A patch crowded with arginines poses an awkward problem for a binder. Each positive charge is comfortable in water, so covering it takes a well-placed polar partner, while the few hydrophobic groups between the charges call for quite different chemistry. The patch here belongs to a predicted transcriptional regulator from Oscillospiraceae, and its partner is a 67-residue minibinder.

Target sequence: MDSSIGLRIREVRNRFGLSQTEFGKRLDVSRDVINNLELSRLKKDPGALLRLICKTYNVNYGWLMNGEGEMIAPDASQDLTIKIAKLLEGENETAKKVFQAFAAFSEEDWKTVKKFIDSLK

Starting binder: MDFTEAELRALYKKFGIDPDAPGAAMRLDDAIPDVLEAAYGINAGNDPDIEFSPEKDREIVLRALEQ

Every structure and every verdict on binding below comes from computation, and none has been checked by experiment.

The binder's second helix supplies much of the starting interface. Its Asp29, Asp30 and Asp34 form salt bridges with the target's Arg31, Arg13 and Arg10, respectively. Binder Met26 rests against target Gly17 and Leu18, and binder Pro33 and Leu36 against target Leu39. Farther along, the binder's Phe52 and Asp57 meet the target's Arg41. Each mutant is made from the working design, the best so far, and compared with it. All mutations are in the binder.

The first mutant changes alanine 25 to glycine and aspartate 29 to glutamine, both in the second helix. Ala25 only grazes target Ser19, whereas Asp29 pairs with Arg31, lies against Gln20 and hydrogen-bonds to its backbone. Computed binding goes down sharply, and no reliable complex emerges. Glutamine removes the charge and glycine tends to loosen helices, so either could be responsible.

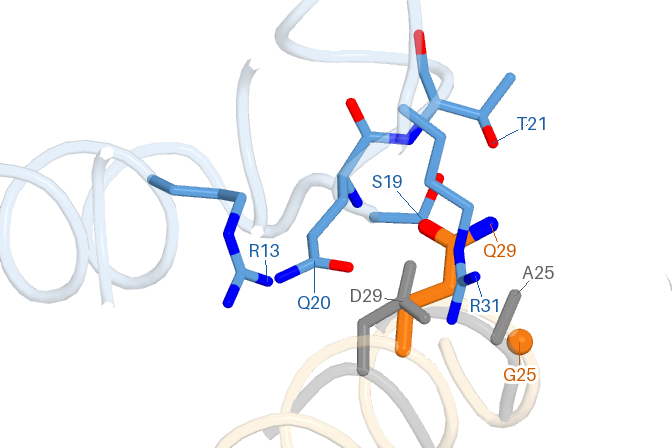
Aspartate 29 to glutamine and alanine 25 to glycine, laid onto the earlier pose near target Gln20 and Arg31, with old side chains gray, new ones orange and target residues blue. The close-ups each come from a single predicted structure, whose polar contacts are dashed; the text goes by what most predictions agree on, which may be fewer bonds.

Next comes phenylalanine 52 to tryptophan, in a loop where the original ring lies against target Arg41. This mutant is inferior by the score. Tryptophan still meets Arg41 and also reaches Asn36, but binder Gly45 loses its backbone hydrogen bond to target Lys43. Accommodating the larger ring may shift the loop.

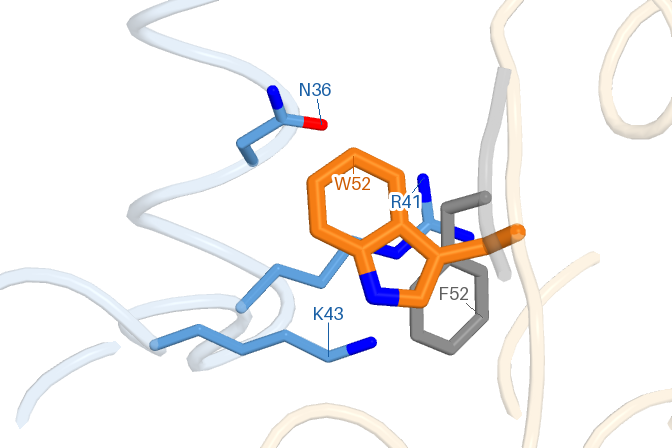
Phenylalanine 52 to tryptophan, with target Asn36, Arg41 and Lys43.

Changing phenylalanine 52 to leucine puts a nonaromatic group in place of that same ring on Arg41. The mutation is predicted to weaken binding greatly, leaving the binder's placement uncertain. An aromatic face can interact favorably with arginine's flat, charged end, and leucine may be a poor substitute.

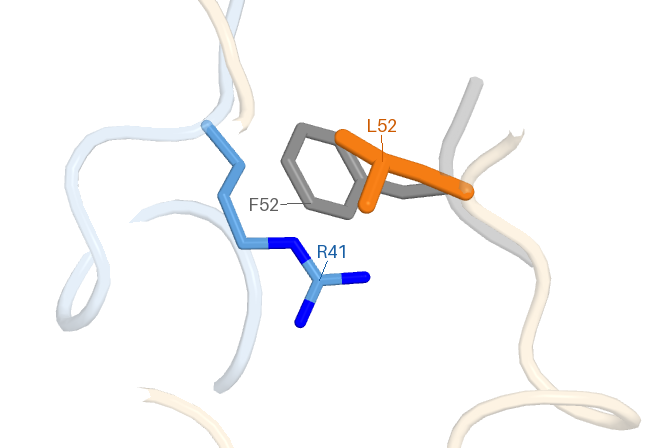
Phenylalanine 52 to leucine, beside target Arg41.

Another mutant combines methionine 1 to isoleucine with tyrosine 40 to valine. The binder's Met1 hydrogen-bonds through its backbone to target Arg31 and Asp32, and Tyr40, in the second helix, brushes Arg41. Computed binding falls steeply. With no trustworthy model of the complex, the two effects cannot be separated.

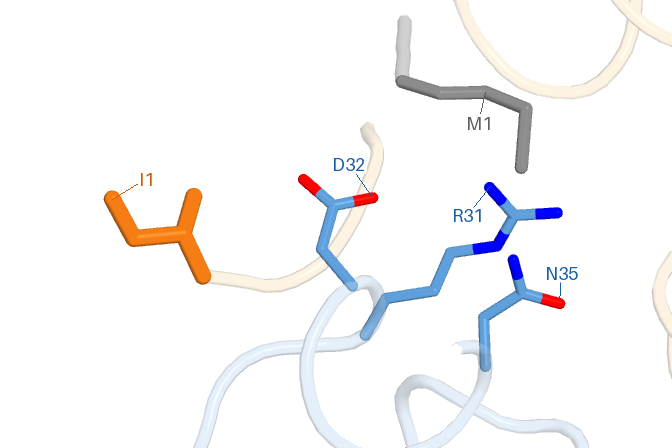
Methionine 1 to isoleucine, laid onto the earlier pose near target Arg31, Asp32 and Asn35.

Methionine 1 to valine alters only the terminal residue whose backbone meets Arg31 and Asp32. The result is inferior by the score. Valine retains the bond to Asp32 but not the one to Arg31. A side chain that branches close to the backbone may restrict how the terminus settles, so even a backbone contact can depend on residue identity.

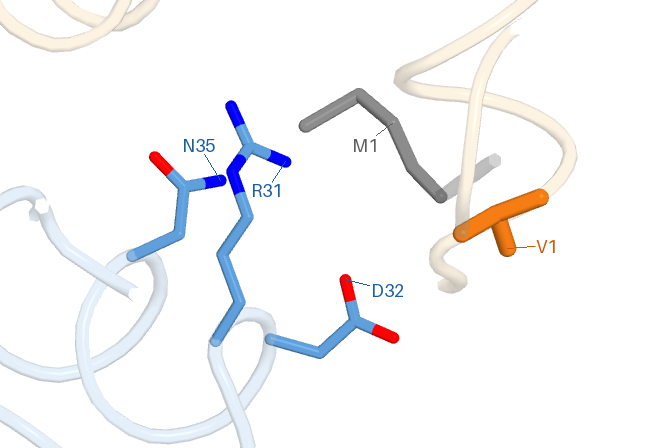
Methionine 1 to valine, with target Arg31, Asp32 and Asn35.

Aspartate 29 to glutamate keeps the charge that faces target Arg31 and Gln20 while adding a methylene group. Computed binding drops a long way, and the complex can no longer be modelled with confidence. Charge alone is evidently insufficient. The shorter aspartate probably has the reach needed to serve the arginine and the Gln20 backbone together.

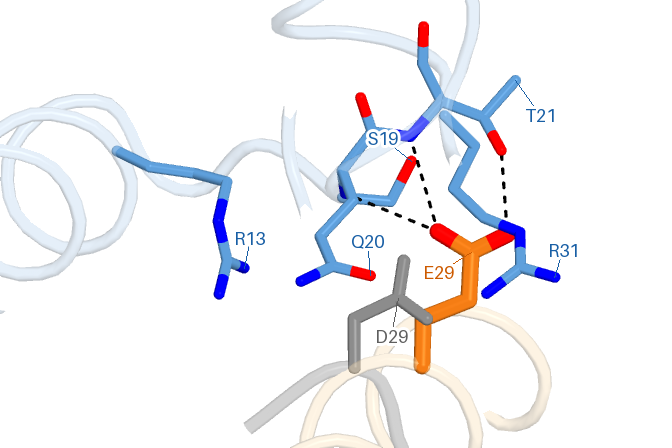
Aspartate 29 to glutamate, near target Arg13, Gln20 and Arg31.

Two neighbors in the second helix now change together: proline 33 to asparagine and aspartate 34 to glutamate. Pro33 sits on target Leu39, and Asp34 pairs with Arg10. Computed binding is essentially level. Asn33 touches Arg10 and Leu39 and hydrogen-bonds to Glu38, and binder Met26 picks up Asn14, but Glu34 has no lasting partner. Gains and losses may cancel, and the starting sequence remains the working design.

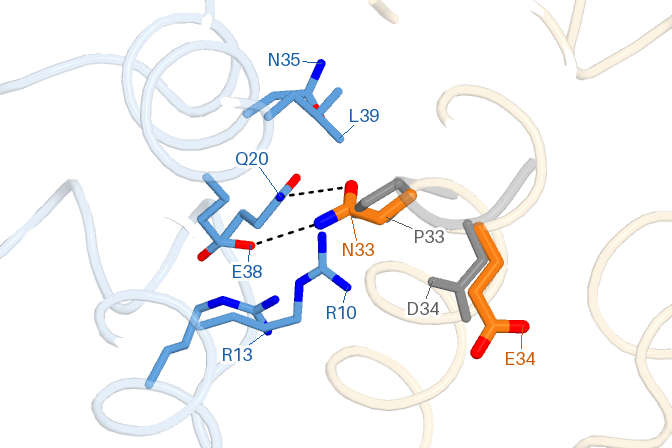
Proline 33 to asparagine and aspartate 34 to glutamate, near target Arg10, Glu38 and Leu39.

One turn along the helix is glutamate 37 to methionine. The glutamate makes only glancing contact with target Leu39. Computed binding goes up, and this mutant becomes the working design. Met37 settles against Leu39, while Met26 extends its contact to Asn14. A flexible nonpolar chain plausibly covers the leucine better than a carboxylate, which prefers to stay in water.

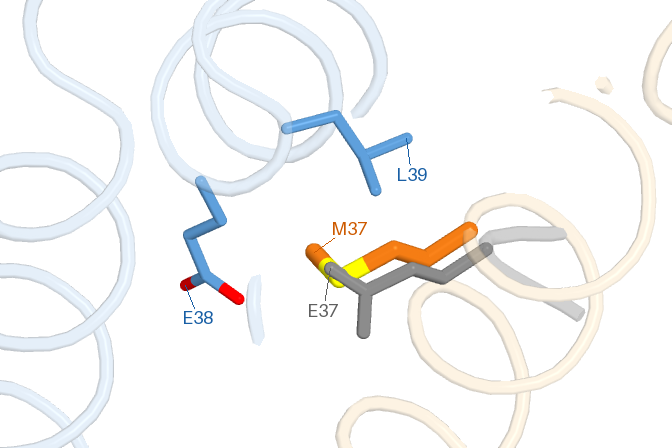
Glutamate 37 to methionine, with target Glu38 and Leu39.

Aspartate 30 to arginine reverses the charge of a residue that, in the working design, pairs with target Arg13 and hydrogen-bonds to Asn14. It is predicted to weaken binding severely, and no dependable pose is found. A long cation near Arg10 and Arg13 probably brings both repulsion and crowding.

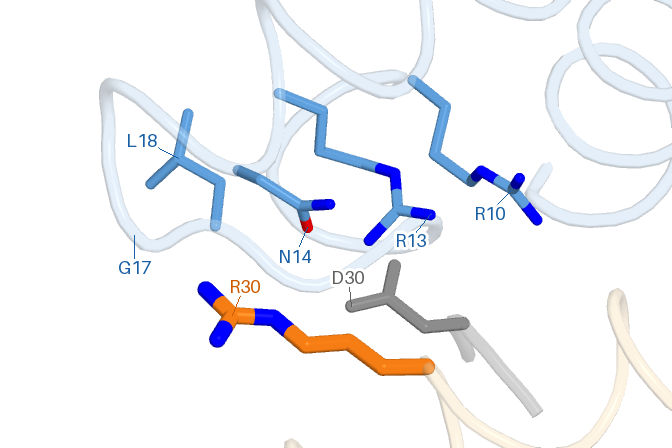
Aspartate 30 to arginine, near target Arg10, Arg13 and Asn14.

The next mutant pairs aspartate 30 to threonine with proline 54 to arginine. Asp30 engages Arg13 and Asn14, while Pro54, in the third helix, rests on target Asp32. The combination is far inferior by the score and has no convincing placement. Threonine may fall short of aspartate's partners, or arginine may disrupt the snug proline contact despite the opposite charge nearby.

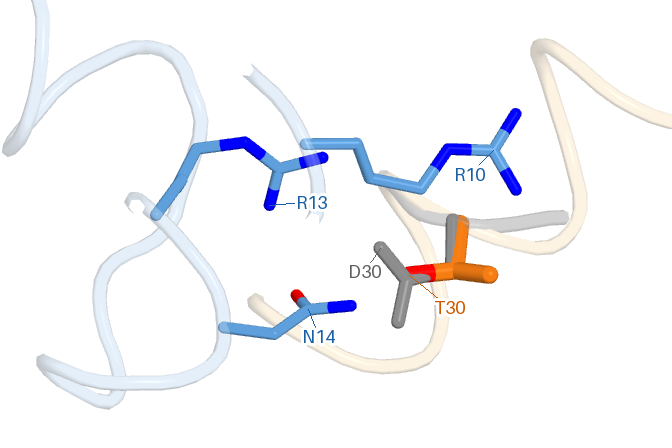
Aspartate 30 to threonine, with target Arg10, Arg13 and Asn14.

Away from the main contacts lie leucine 8 to glutamate and isoleucine 42 to proline. Leu8, in the first helix, has no consistent target partner, and the loop residue Ile42 skims target Ser3. Together the mutations are predicted to strengthen binding, and both enter the working design. Glu8 remains out of contact and Pro42 still only skims Ser3, so the contacts offer no explanation. Proline might stiffen the loop, but neither mutation can be credited alone.

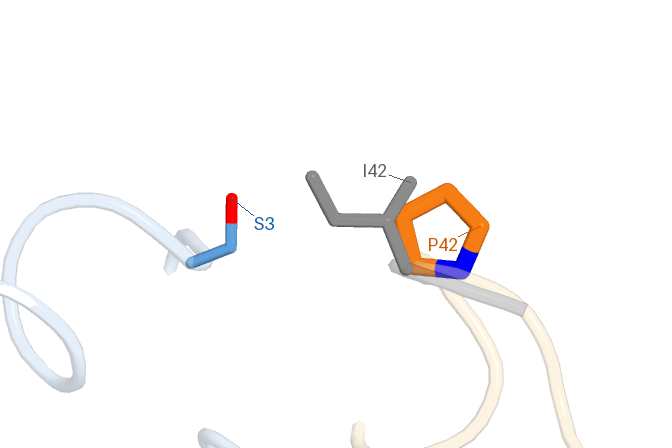
Isoleucine 42 to proline, beside target Ser3.

Methionine 37 to leucine exchanges one hydrophobic side chain for another on target Leu39. Computed binding goes down. Leu37 still lies against the same residue, which suggests a matter of shape: the longer, unbranched methionine may mold to this surface more closely.

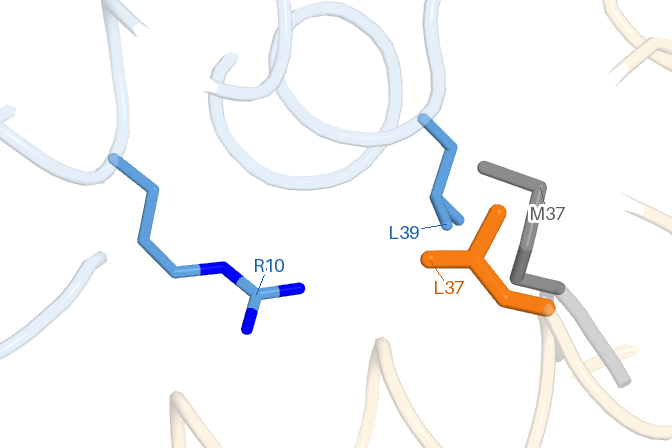
Methionine 37 to leucine, with target Arg10 and Leu39.

Methionine 1 to alanine is then combined with tyrosine 40 to glutamate. At this stage the binder's Met1 backbone bonds to target Asp32, and Tyr40 lightly touches Arg41. By the score this mutant is greatly inferior, and its pose is unresolved. Offering an acid near an arginine is no guarantee of a gain, although the shortened terminal residue could equally be the cause.

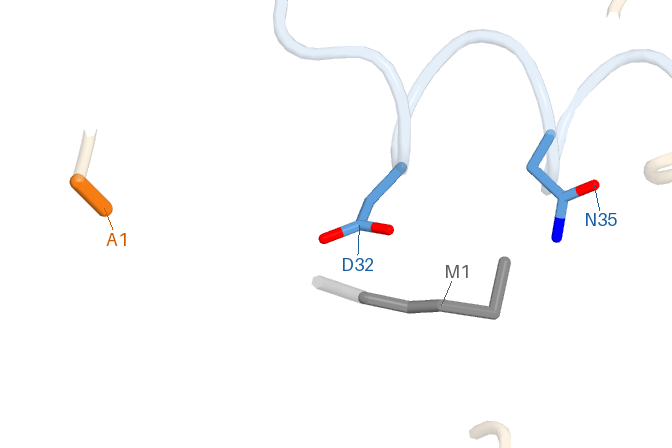
Methionine 1 to alanine, laid onto the earlier pose near target Asp32 and Asn35.

Aspartate 30 to glycine comes with proline 42 to leucine, replacing the partner of target Arg13 and Asn14 and the residue that skims Ser3. The pair is predicted to weaken binding. Leu42 makes fuller contact with Ser3, but Gly30 merely brushes Arg10 and Arg13, and binder Ile50 loses a backbone hydrogen bond to target Lys43. The missing polar bonds probably outweigh the added packing.

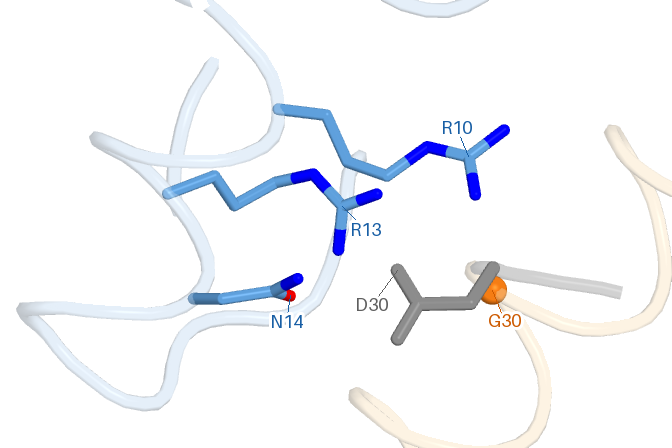
Aspartate 30 to glycine, with target Arg10, Arg13 and Asn14.

Aspartate 34 to glutamate returns, now alongside proline 48 to histidine. Asp34 pairs with target Arg10, and the loop residue Pro48 grazes Lys43. Computed binding declines. Glu34 keeps the salt bridge this time and His48 touches Lys43 just as lightly, but binder Asp29 loses a backbone hydrogen bond that it makes to Arg13 in the working design. Either mutation might have nudged the helix.

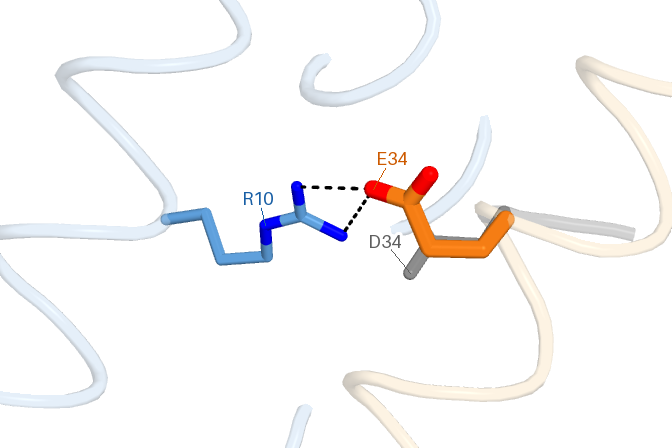
Aspartate 34 to glutamate, beside target Arg10.

Phenylalanine 52 to tyrosine adds a hydroxyl to the ring lying on target Arg41. The mutant scores as inferior. Tyrosine keeps that contact and gains no other, so the cause is unclear; the hydroxyl may lose some water without finding a partner.

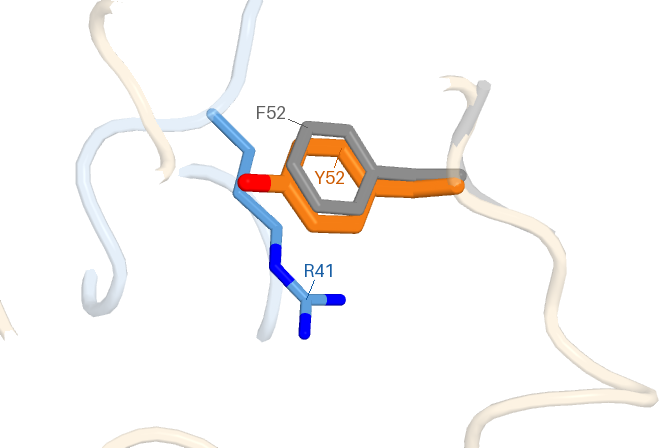
Phenylalanine 52 to tyrosine, beside target Arg41.

Phenylalanine 52 to leucine, again removing the ring from Arg41, is now made in the current working design. Computed binding goes down, though less drastically than before. Leu52 and binder Tyr40 both lean on Arg41, while the backbone hydrogen bonds from Asp29 to target Arg13 and from Ile50 to target Lys43 disappear. Since larger, smaller and more polar replacements all fare worse, phenylalanine's particular fit seems to matter.

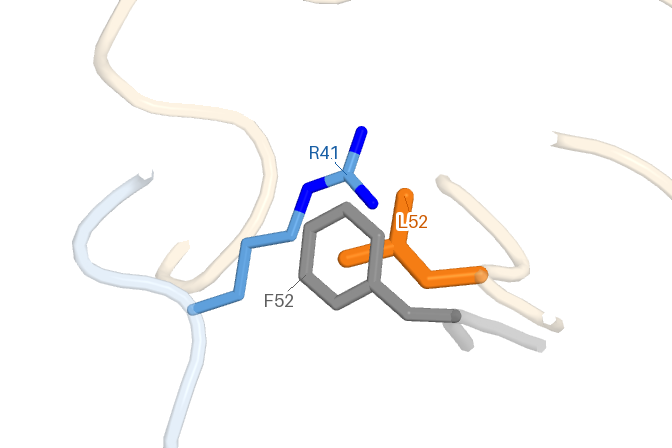
Phenylalanine 52 to leucine in the updated design, beside target Arg41.

Aspartate 30 to asparagine neutralizes the side chain that pairs with target Arg13 and hydrogen-bonds to Asn14. This mutant is superior by the score and takes over as the working design. Asn30 hydrogen-bonds to both residues. Its amide has nearly the shape of aspartate, can donate as well as accept, and is cheaper to withdraw from water. Read with the arginine, threonine and glycine mutants, this suggests that well-placed hydrogen bonds matter more here than negative charge.

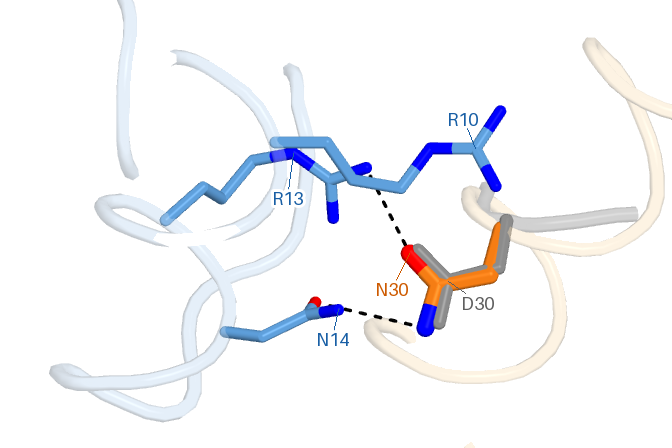
Aspartate 30 to asparagine, with target Arg10, Arg13 and Asn14.

Leucine 36 to methionine and methionine 37 to glutamine alter adjacent residues that both cover target Leu39. They are predicted to weaken binding substantially. Met36 maintains its contact, but Gln37 hardly reaches the leucine, and Asp29 loses its backbone bond to Arg13. Glutamine thus resembles the original glutamate, consistent with a need for nonpolar character at position 37, though the change at 36 may contribute.

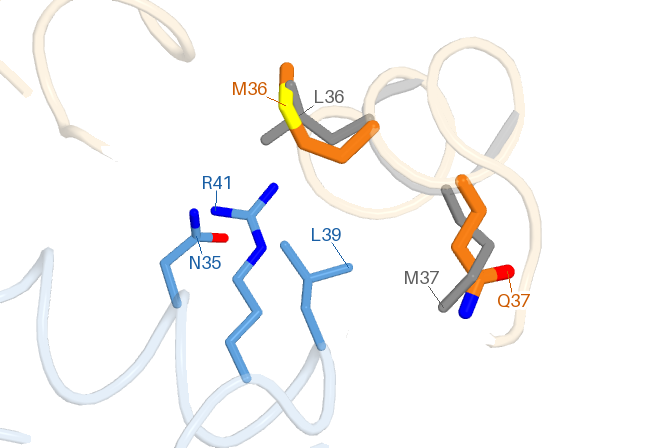
Leucine 36 to methionine and methionine 37 to glutamine, near target Asn35, Leu39 and Arg41.

The best design overall carries leucine 8 to glutamate, aspartate 30 to asparagine, glutamate 37 to methionine and isoleucine 42 to proline. It is far superior to the start by the score, and its interface is modelled with confidence.

Final binder: MDFTEAEERALYKKFGIDPDAPGAAMRLDNAIPDVLMAAYGPNAGNDPDIEFSPEKDREIVLRALEQ

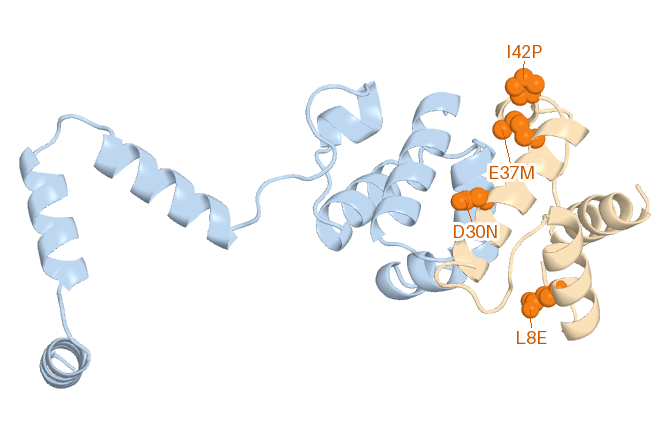
The final complex, with the target pale blue, the binder pale orange and side chains that differ from the start as orange spheres.

For this target, the predictions favor short, precisely placed polar groups beside a nonpolar cover for Leu39. Binder position 29 is best served by aspartate, facing Arg31 and the Gln20 backbone, and position 30 by asparagine, facing Arg13 and Asn14. Target Leu39 suits methionine at 37, supported by Pro33 and Leu36, and Arg41 suits phenylalanine at 52. The binder's Met1 near Arg31 and Asp32, Asp34 on Arg10 and Pro54 on Asp32 also stay, though the latter two were changed only in combination. Binder Met26 against Asn14, Gly17 and Leu18, and Asp57 paired with Arg41, contribute contacts but were never varied. Glu8 and Pro42 are favored as a pair, for reasons the contacts leave open.

The predictions argue against lengthening the acid at 29, placing a positive charge at 30, putting a polar side chain at 37, or trading Phe52 or Met1 for a near relative. Even among so many arginines, they favor a side chain's fit to its immediate partners over simply matching charge.